Client: An isoleucine, the second of two in a row, sits on a target loop where two binder helices meet it. The target is a putative pre-16S rRNA nuclease from a Planctomycetota bacterium.

Target sequence: MKGRVLGIDYGDKRIGLALTDPMRIIASPFRVIHRTELEADLDVLAEIIREEDVVELVMGEPRNTDGTVGPMVERVRRFAAKLVERCPLPLHWVDETYTSLEADQLLRQAHKDWRKRKAKIDMVAAQVILRSFLENS

Starting 80-residue minibinder: QEELIKLLDEGIEELQKFLDEVKKSGDKEIVDRLVKYFEKMYTYLALEQDDDDDEFKEKFEIFKELFTELLKFRRELRKQ

The two are predicted to dock like this:
């Protein structure tokens, strides 16, 4: 029995989300959370996890293009630790060094209006993260 | 609106045709190319999904089911 996986693209202002189907065949863009405060953000995620019957988590680990770990990774890992504490599910990491570039390329072919692209890029980035996880599993 | 429905109709027809062809041939390289192409179309359509348009919603689900079948087929080929 599989179950839905939630893909998470963490950012300082927004969190992009993507979901799989229960059989983990297809990854779909899902939602963008506009961040407010840590506990409120965690509340929103916990509710989504419950409502969508999520059983596993995947997060992107942003590394510098040279493979080194930057300050953003520390913030992402701290958020992930709090999320798992709140929602004790397996959490997997995917290297997202080039995920935003790939997401932007997908969006440029789909949307020519840059305002629509900016609003949607975070959930497409989460979709790319989730697709990478599914392809390497 | 009218343009999105036309894209859906064309996408469904193309995806069904290519899915039938690759199931016969089993060509892994062609399947990978098709997945990349139809993922772009799926992402565009998923972002444009309009819950208030019953025709769009119905056809998008058909497209999604076909794309899911292509992905399942690729998964089976990779087991070999």
């Amino acid at each position: 029995m599989k179950g839905r996986v939630l893909g998470i693209d963490y950012g300082d202002k927004r969190i992009g989300l993507a979901l799989t189907d229960p059989m983990r065949i297809i990854a779909s863009p899902f939602r963008v959370i506009h961040r407010t405060e840590l506990e409120a953000d965690l509340d929103v995620l916990a509710e989504i996890i419950r409502e969508e019957d999520v059983v596993e988590l995947v997060m992107g680990e942003p590394r510098n293009t040279d493979g080194t770990v930057g300050p953003m990774v520390e913030r992402v890992r701290r958020f992930a630790a709090k999320l798992v504490e709140r929602c004790p599910l397996p959490l997997h990491w995917v290297d997202e060094t080039y995920t935003s570039l790939e997401a932007d390329q997908l969006l440029r072919q789909a949307h020519k209006d840059w305002r629509k692209r900016k609003a949607k890029i975070d959930m497409v980035a989460a979709q790319v993260i989730l697709r990478s996880f599914l392809e390497n599993s | 609106q009218e343009e999105l429905i036309k894209l859906l109709d064309e996408g469904i027809e193309e995806l069904q045709k290519f899915l039938d062809e690759v199931k016969k041939s089993g060509d892994k390289e062609i399947v990978d190319r098709l997945v990349k192409y139809f993922e772009k179309m799926y992402t565009y359509l998923a972002l444009e999904q309009d819950d208030d348009d019953d025709e769009f919603k119905e056809k998008f689900e058909i497209f999604k089911e076909l794309f899911t079948e292509l992905l399942k087929f690729r998964r089976e080929l990779r087991k070999q």

Consultant: The binder's second helix carries interface positions 39 to 48, and its third carries 64 to 75. Every structure and binding change here is computed, not measured.

Client: In the first round, does Leu71→Phe cost us anything in binding? The leucine rests against target Ile25 and Ile26, that loop pair.

Consultant: Yes, predicted binding drops. No reliable pose emerges; perhaps the ring fits the pair less well.

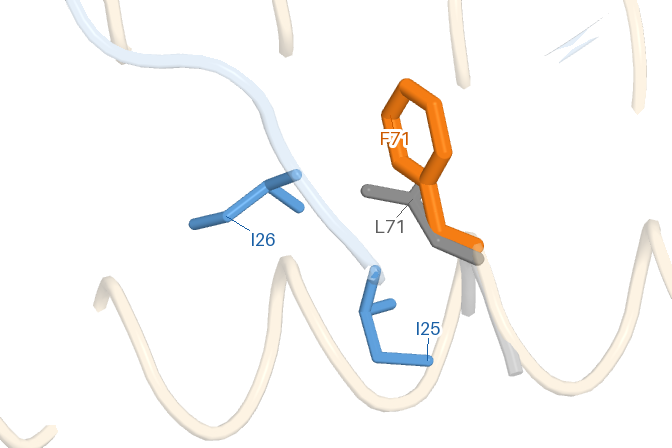
Binder Leu71→Phe beside target Ile25 and Ile26, with the old side chain gray, the new one orange and target residues blue. Throughout, dashed lines are the polar contacts of just the one model drawn; the text goes by what most predictions agree on, which may be fewer bonds.

Client: Any binding benefit from Lys64→Leu? The lysine lies against target Ile26.

Consultant: None. It's a predicted liability. Leucine only grazes Ile26, possibly because it lacks lysine's reach.

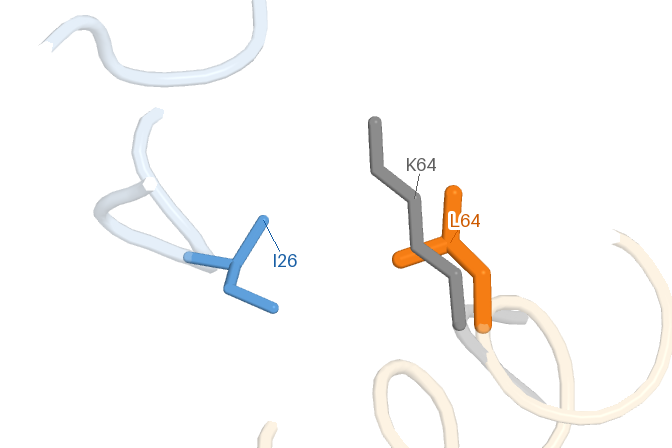
Binder Lys64→Leu beside target Ile26.

Client: Binder Leu47 nestles among target Pro29, Lys120, Met123 and Val124, its backbone hydrogen-bonded to Lys120. Is Leu47→Phe expected to increase affinity?

Consultant: No; a large decrease is expected, with no dependable pose. The rigid ring may be too bulky there.

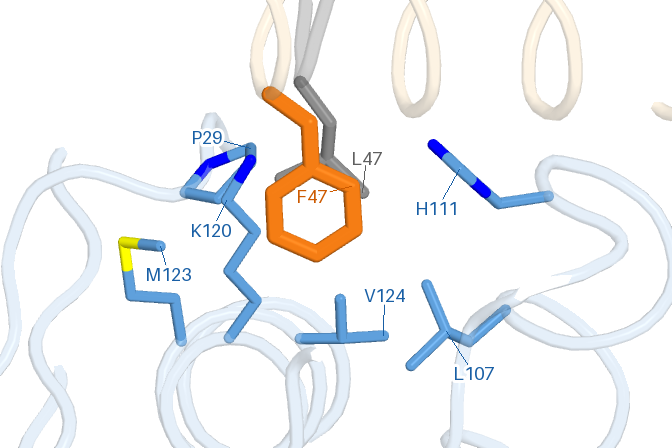
Binder Leu47→Phe among target Pro29, Lys120, Met123 and Val124.

Client: Does Leu47→Arg, in that same pocket, weaken the interaction?

Consultant: Yes, the modelled interaction weakens greatly, and the binder's placement is uncertain. A positive charge probably sits badly among nonpolar groups beside target Lys120.

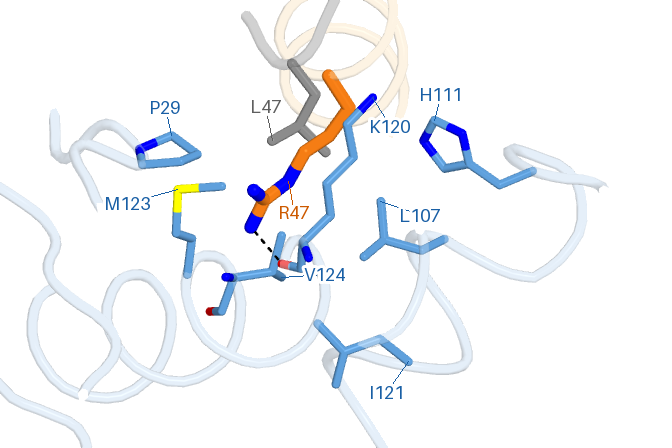
Binder Leu47→Arg among target Pro29, Lys120, Met123 and Val124.

Client: Is binding gained or reduced with Leu47→Asn, closer to leucine's size?

Consultant: Sharply reduced, in the prediction, again without a trustworthy pose. This suggests the pocket needs nonpolar character as well as fit.

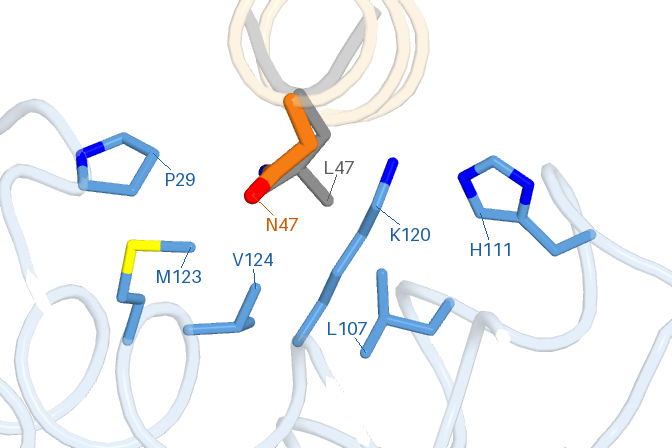
Binder Leu47→Asn among target Pro29, Lys120, Met123 and Val124.

Client: Does Lys40→Gln + Lys64→Ile + Arg75→Glu cost us binding? Lys40 touches target Leu106 and Gln109, Lys64 touches target Ile26, and Arg75 hydrogen-bonds to target Arg24's backbone, near the like charge of target Lys2.

Consultant: Yes, a heavy loss is predicted. With no clear pose and three simultaneous edits, I can't assign blame. The start remains the running best.

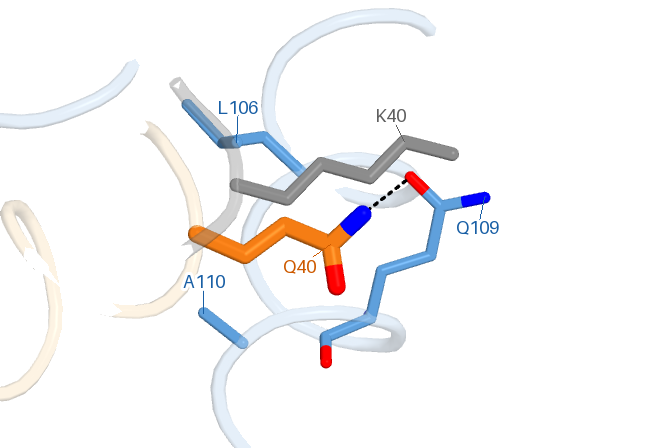
Binder Lys40→Gln beside target Leu106, Gln109 and Ala110.

Client: Any benefit from Glu39→Tyr? The glutamate forms a salt bridge with target Arg131.

Consultant: Yes, a large predicted benefit, making this the running best. Tyrosine lies against Arg131 and hydrogen-bonds to target Ala27's backbone, while binder Arg78 gains a hydrogen bond to target Glu135's backbone. A ring that covers arginine and anchors its hydroxyl plausibly outweighs the salt bridge.

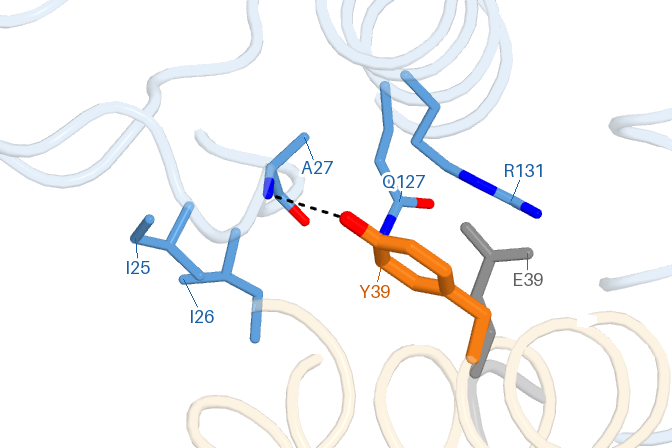
Binder Glu39→Tyr beside target Ile26, Ala27 and Arg131.

Client: Is Tyr42→Phe + Tyr44→Lys + Leu47→Glu expected to increase affinity? Tyr42 touches target Ile26 and hydrogen-bonds to target Ser28, Tyr44 touches target Ala110, and Leu47 fills its pocket.

Consultant: No; a steep decrease is expected, with no settled pose. Phenylalanine lacks the hydroxyl and glutamate brings charge to a greasy pocket, but their effects aren't separated here.

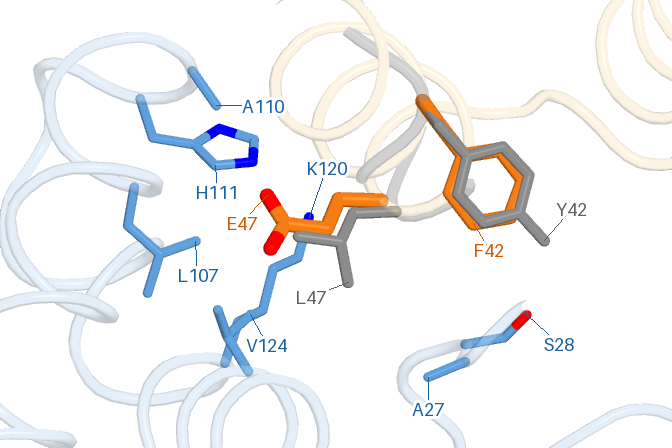
Binder Leu47→Glu + Tyr42→Phe, laid onto the earlier pose, near target Ser28, Lys120 and Val124.

Client: Does Leu7→Glu + Tyr44→Arg + Ala46→Val weaken the interaction? Leu7, on the first helix, has no lasting target contact; Tyr44 meets target Ala110, and Ala46 target Pro29.

Consultant: No, the modelled interaction tightens, and all three carry forward. Arg44 and Val46 keep those partners, Glu7 makes no steady contact, and binder Lys64 slips off target Ile26. Valine may cover Pro29 better, though no edit is isolated.

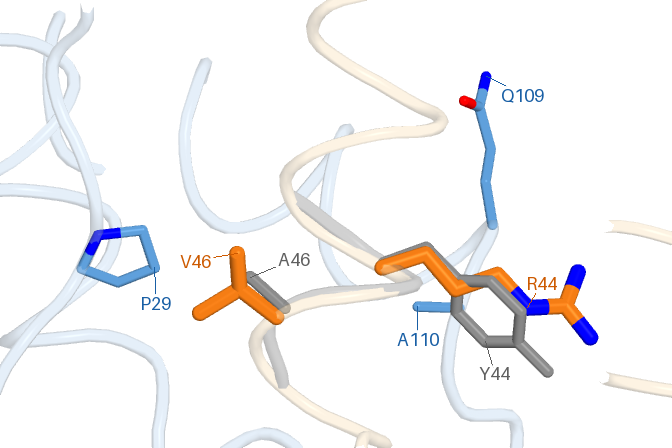
Binder Tyr44→Arg + Ala46→Val beside target Pro29, Gln109 and Ala110.

Client: Is binding gained or reduced with Leu47→Glu alone? The leucine still has its original partners.

Consultant: Greatly reduced, as computed, with no credible pose. This edit suffices to do the damage, probably because burying a carboxylate is costly even near target Lys120.

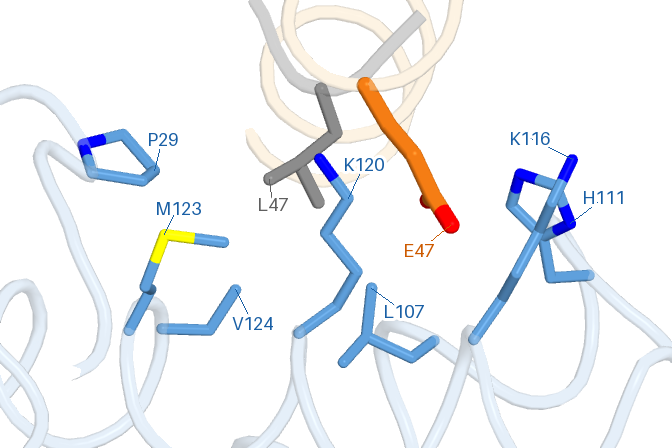
Binder Leu47→Glu among target Pro29, Lys120, Met123 and Val124.

Client: Does Lys36→Asp + Thr68→Ala cost us anything? Lys36, on the second helix, has no stable partner; Thr68 leans on target Ile25.

Consultant: No, it gains predicted binding and becomes the running best. Asp36 forms a salt bridge with target Arg131, while Ala68 just brushes the isoleucine pair. Binder Tyr39 and Leu47 lose contact with target Ile26 and Met123 respectively, and binder Arg74 now sits near Arg131's like charge. The bridge may outweigh those changes, but the edits come together.

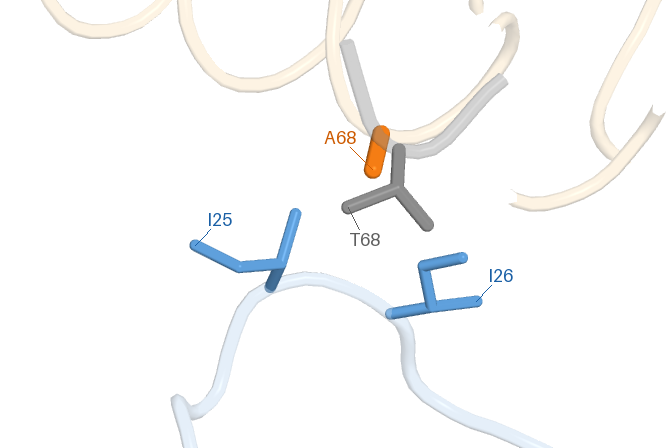
Binder Thr68→Ala beside target Ile25 and Ile26.

Client: Any benefit from Val35→Leu + Leu71→Phe + Arg74→Gln? Val35 skims target Arg131 and Glu135, Leu71 covers both isoleucines, and Arg74 forms a salt bridge with Glu135.

Consultant: None. It's a major predicted liability. Leu35 and Gln74 hold no steady contacts, and Phe71 keeps only target Ile25. Binder Asp36 loses its bridge, Arg75 swaps target Arg24's backbone for Ser137's, and binder Ala68 settles against Ile25. Losing both salt bridges may contribute.

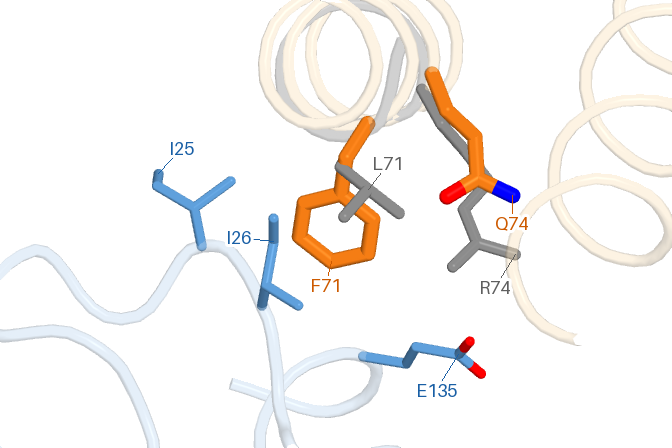
Binder Leu71→Phe + Arg74→Gln beside target Ile25, Ile26 and Glu135.

Client: Is Lys40→Val + Tyr42→Leu + Lys64→His expected to increase affinity? Lys40 still meets target Leu106 and Gln109, Tyr42 holds target Ile26 and Ser28, and Lys64 hardly reaches Ile26.

Consultant: No; essentially no change is expected, so the running best stands. Val40 adds target Ala110 and His64 meets target Asp21 and Ile26, but Leu42 makes only glancing contacts, without the Ser28 hydrogen bond. Gains and losses may cancel.

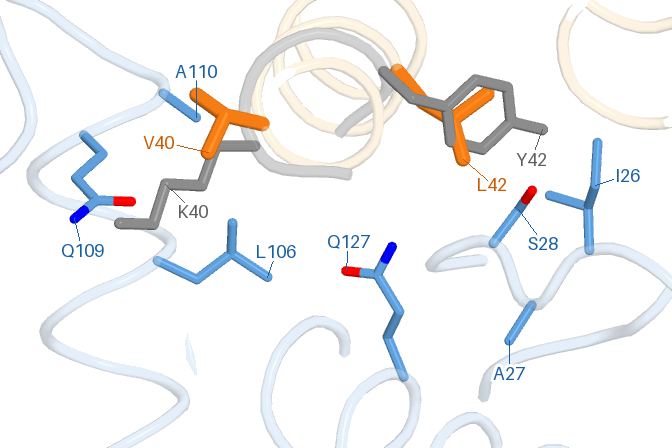
Binder Tyr42→Leu + Lys40→Val near target Ile26, Ser28, Leu106 and Gln109.

Client: Does Lys40→Val alone, replacing that same lysine, weaken the interaction?

Consultant: No, it is predicted to tighten, and the edit is kept. Valine sits against target Gln105, Leu106 and Gln109, where a compact nonpolar group seems to fit. Binder Leu47 regains target Met123, and both it and binder Glu48 engage target Trp114, while binder Arg44 leaves target Ala110. The previous round's other edits apparently offset this gain.

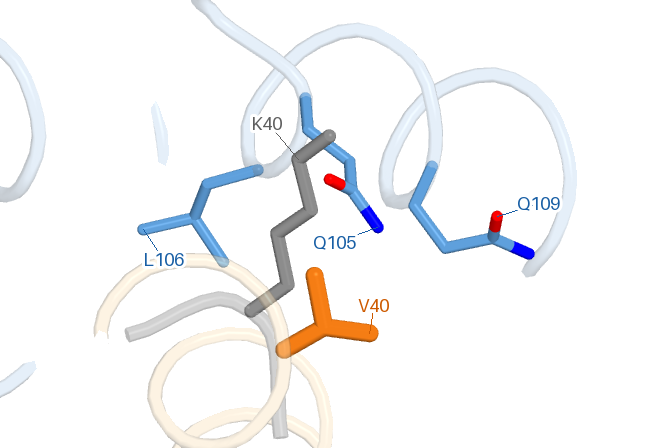
Binder Lys40→Val beside target Gln105, Leu106 and Gln109.

Client: Is binding gained or reduced with Arg44→His? The arginine now lies against target Trp114.

Consultant: Much reduced, by prediction. Histidine touches target Ala110 and hydrogen-bonds to its backbone, but binder Leu47 loses target Trp114 and Met123. Despite new contacts nearby, the shift seems to disturb a better arrangement around the tryptophan.

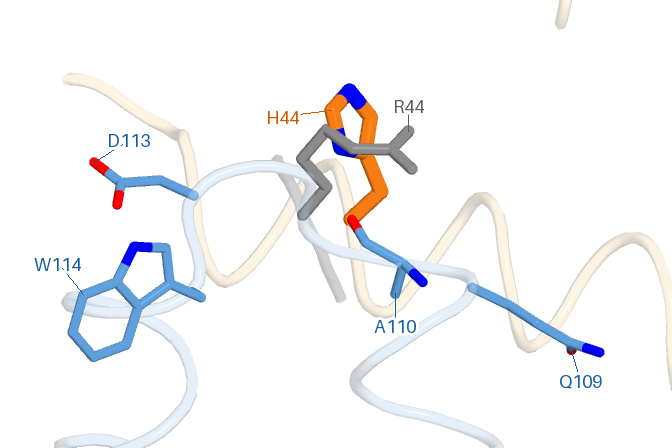
Binder Arg44→His beside target Ala110 and Trp114.

Client: Does Leu47→Asp cost us binding? The leucine currently touches target Pro29, Trp114, Lys120 and Met123.

Consultant: Yes, a severe loss is predicted, and no convincing pose remains. A short, charged side chain presumably cannot replace leucine's nonpolar packing.

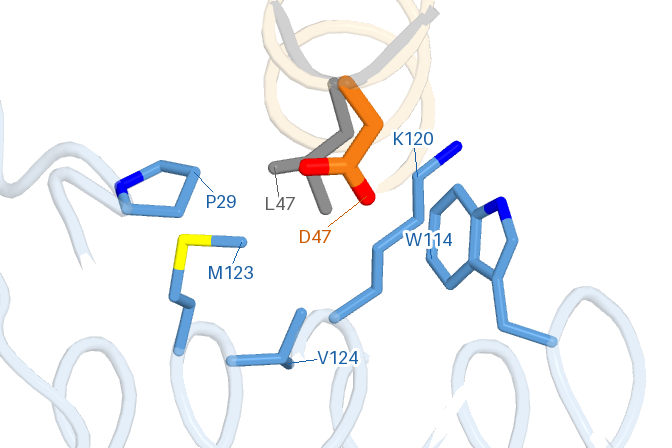
Binder Leu47→Asp, laid onto the earlier pose, among target Pro29, Trp114, Lys120 and Met123.

Client: Which design is best overall?

Consultant: The one carrying Leu7→Glu + Lys36→Asp + Glu39→Tyr + Lys40→Val + Tyr44→Arg + Ala46→Val + Thr68→Ala. Its interface is confidently modelled, and its predicted binding far exceeds the start's.

Final sequence: QEELIKELDEGIEELQKFLDEVKKSGDKEIVDRLVDYFYVMYTRLVLEQDDDDDEFKEKFEIFKELFAELLKFRRELRKQ

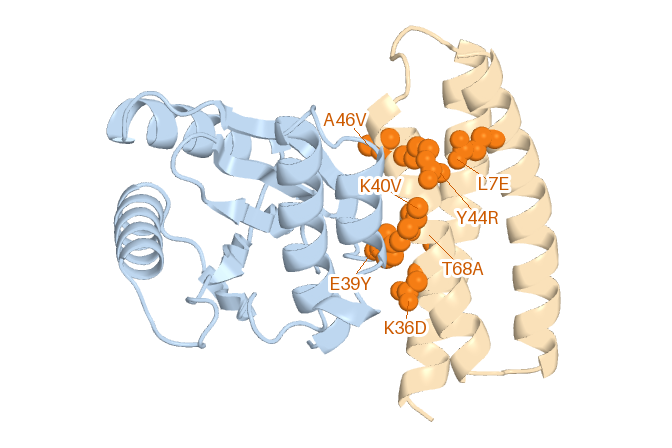
The final complex, target pale blue and binder pale orange, with side chains that differ from the start as orange spheres.

Client: So what does this target want from a binder?

Consultant: On the binder's second helix, the predictions favor leucine at 47 for the target's Pro29 and Met123 pocket, tyrosine at 39 against target Arg131, compact valine at 40 beside target Leu106, and arginine over histidine at 44 by target Trp114. With support only from combined edits, they also favor aspartate at 36, tyrosine at 42 and valine at 46.

On the third helix, they favor leucine at 71 across target Ile25 and Ile26 and, less certainly, arginine at 74 opposite target Glu135. They argue against leucine at 64, phenylalanine at 71 and, most consistently, an aromatic, polar or charged replacement for binder Leu47.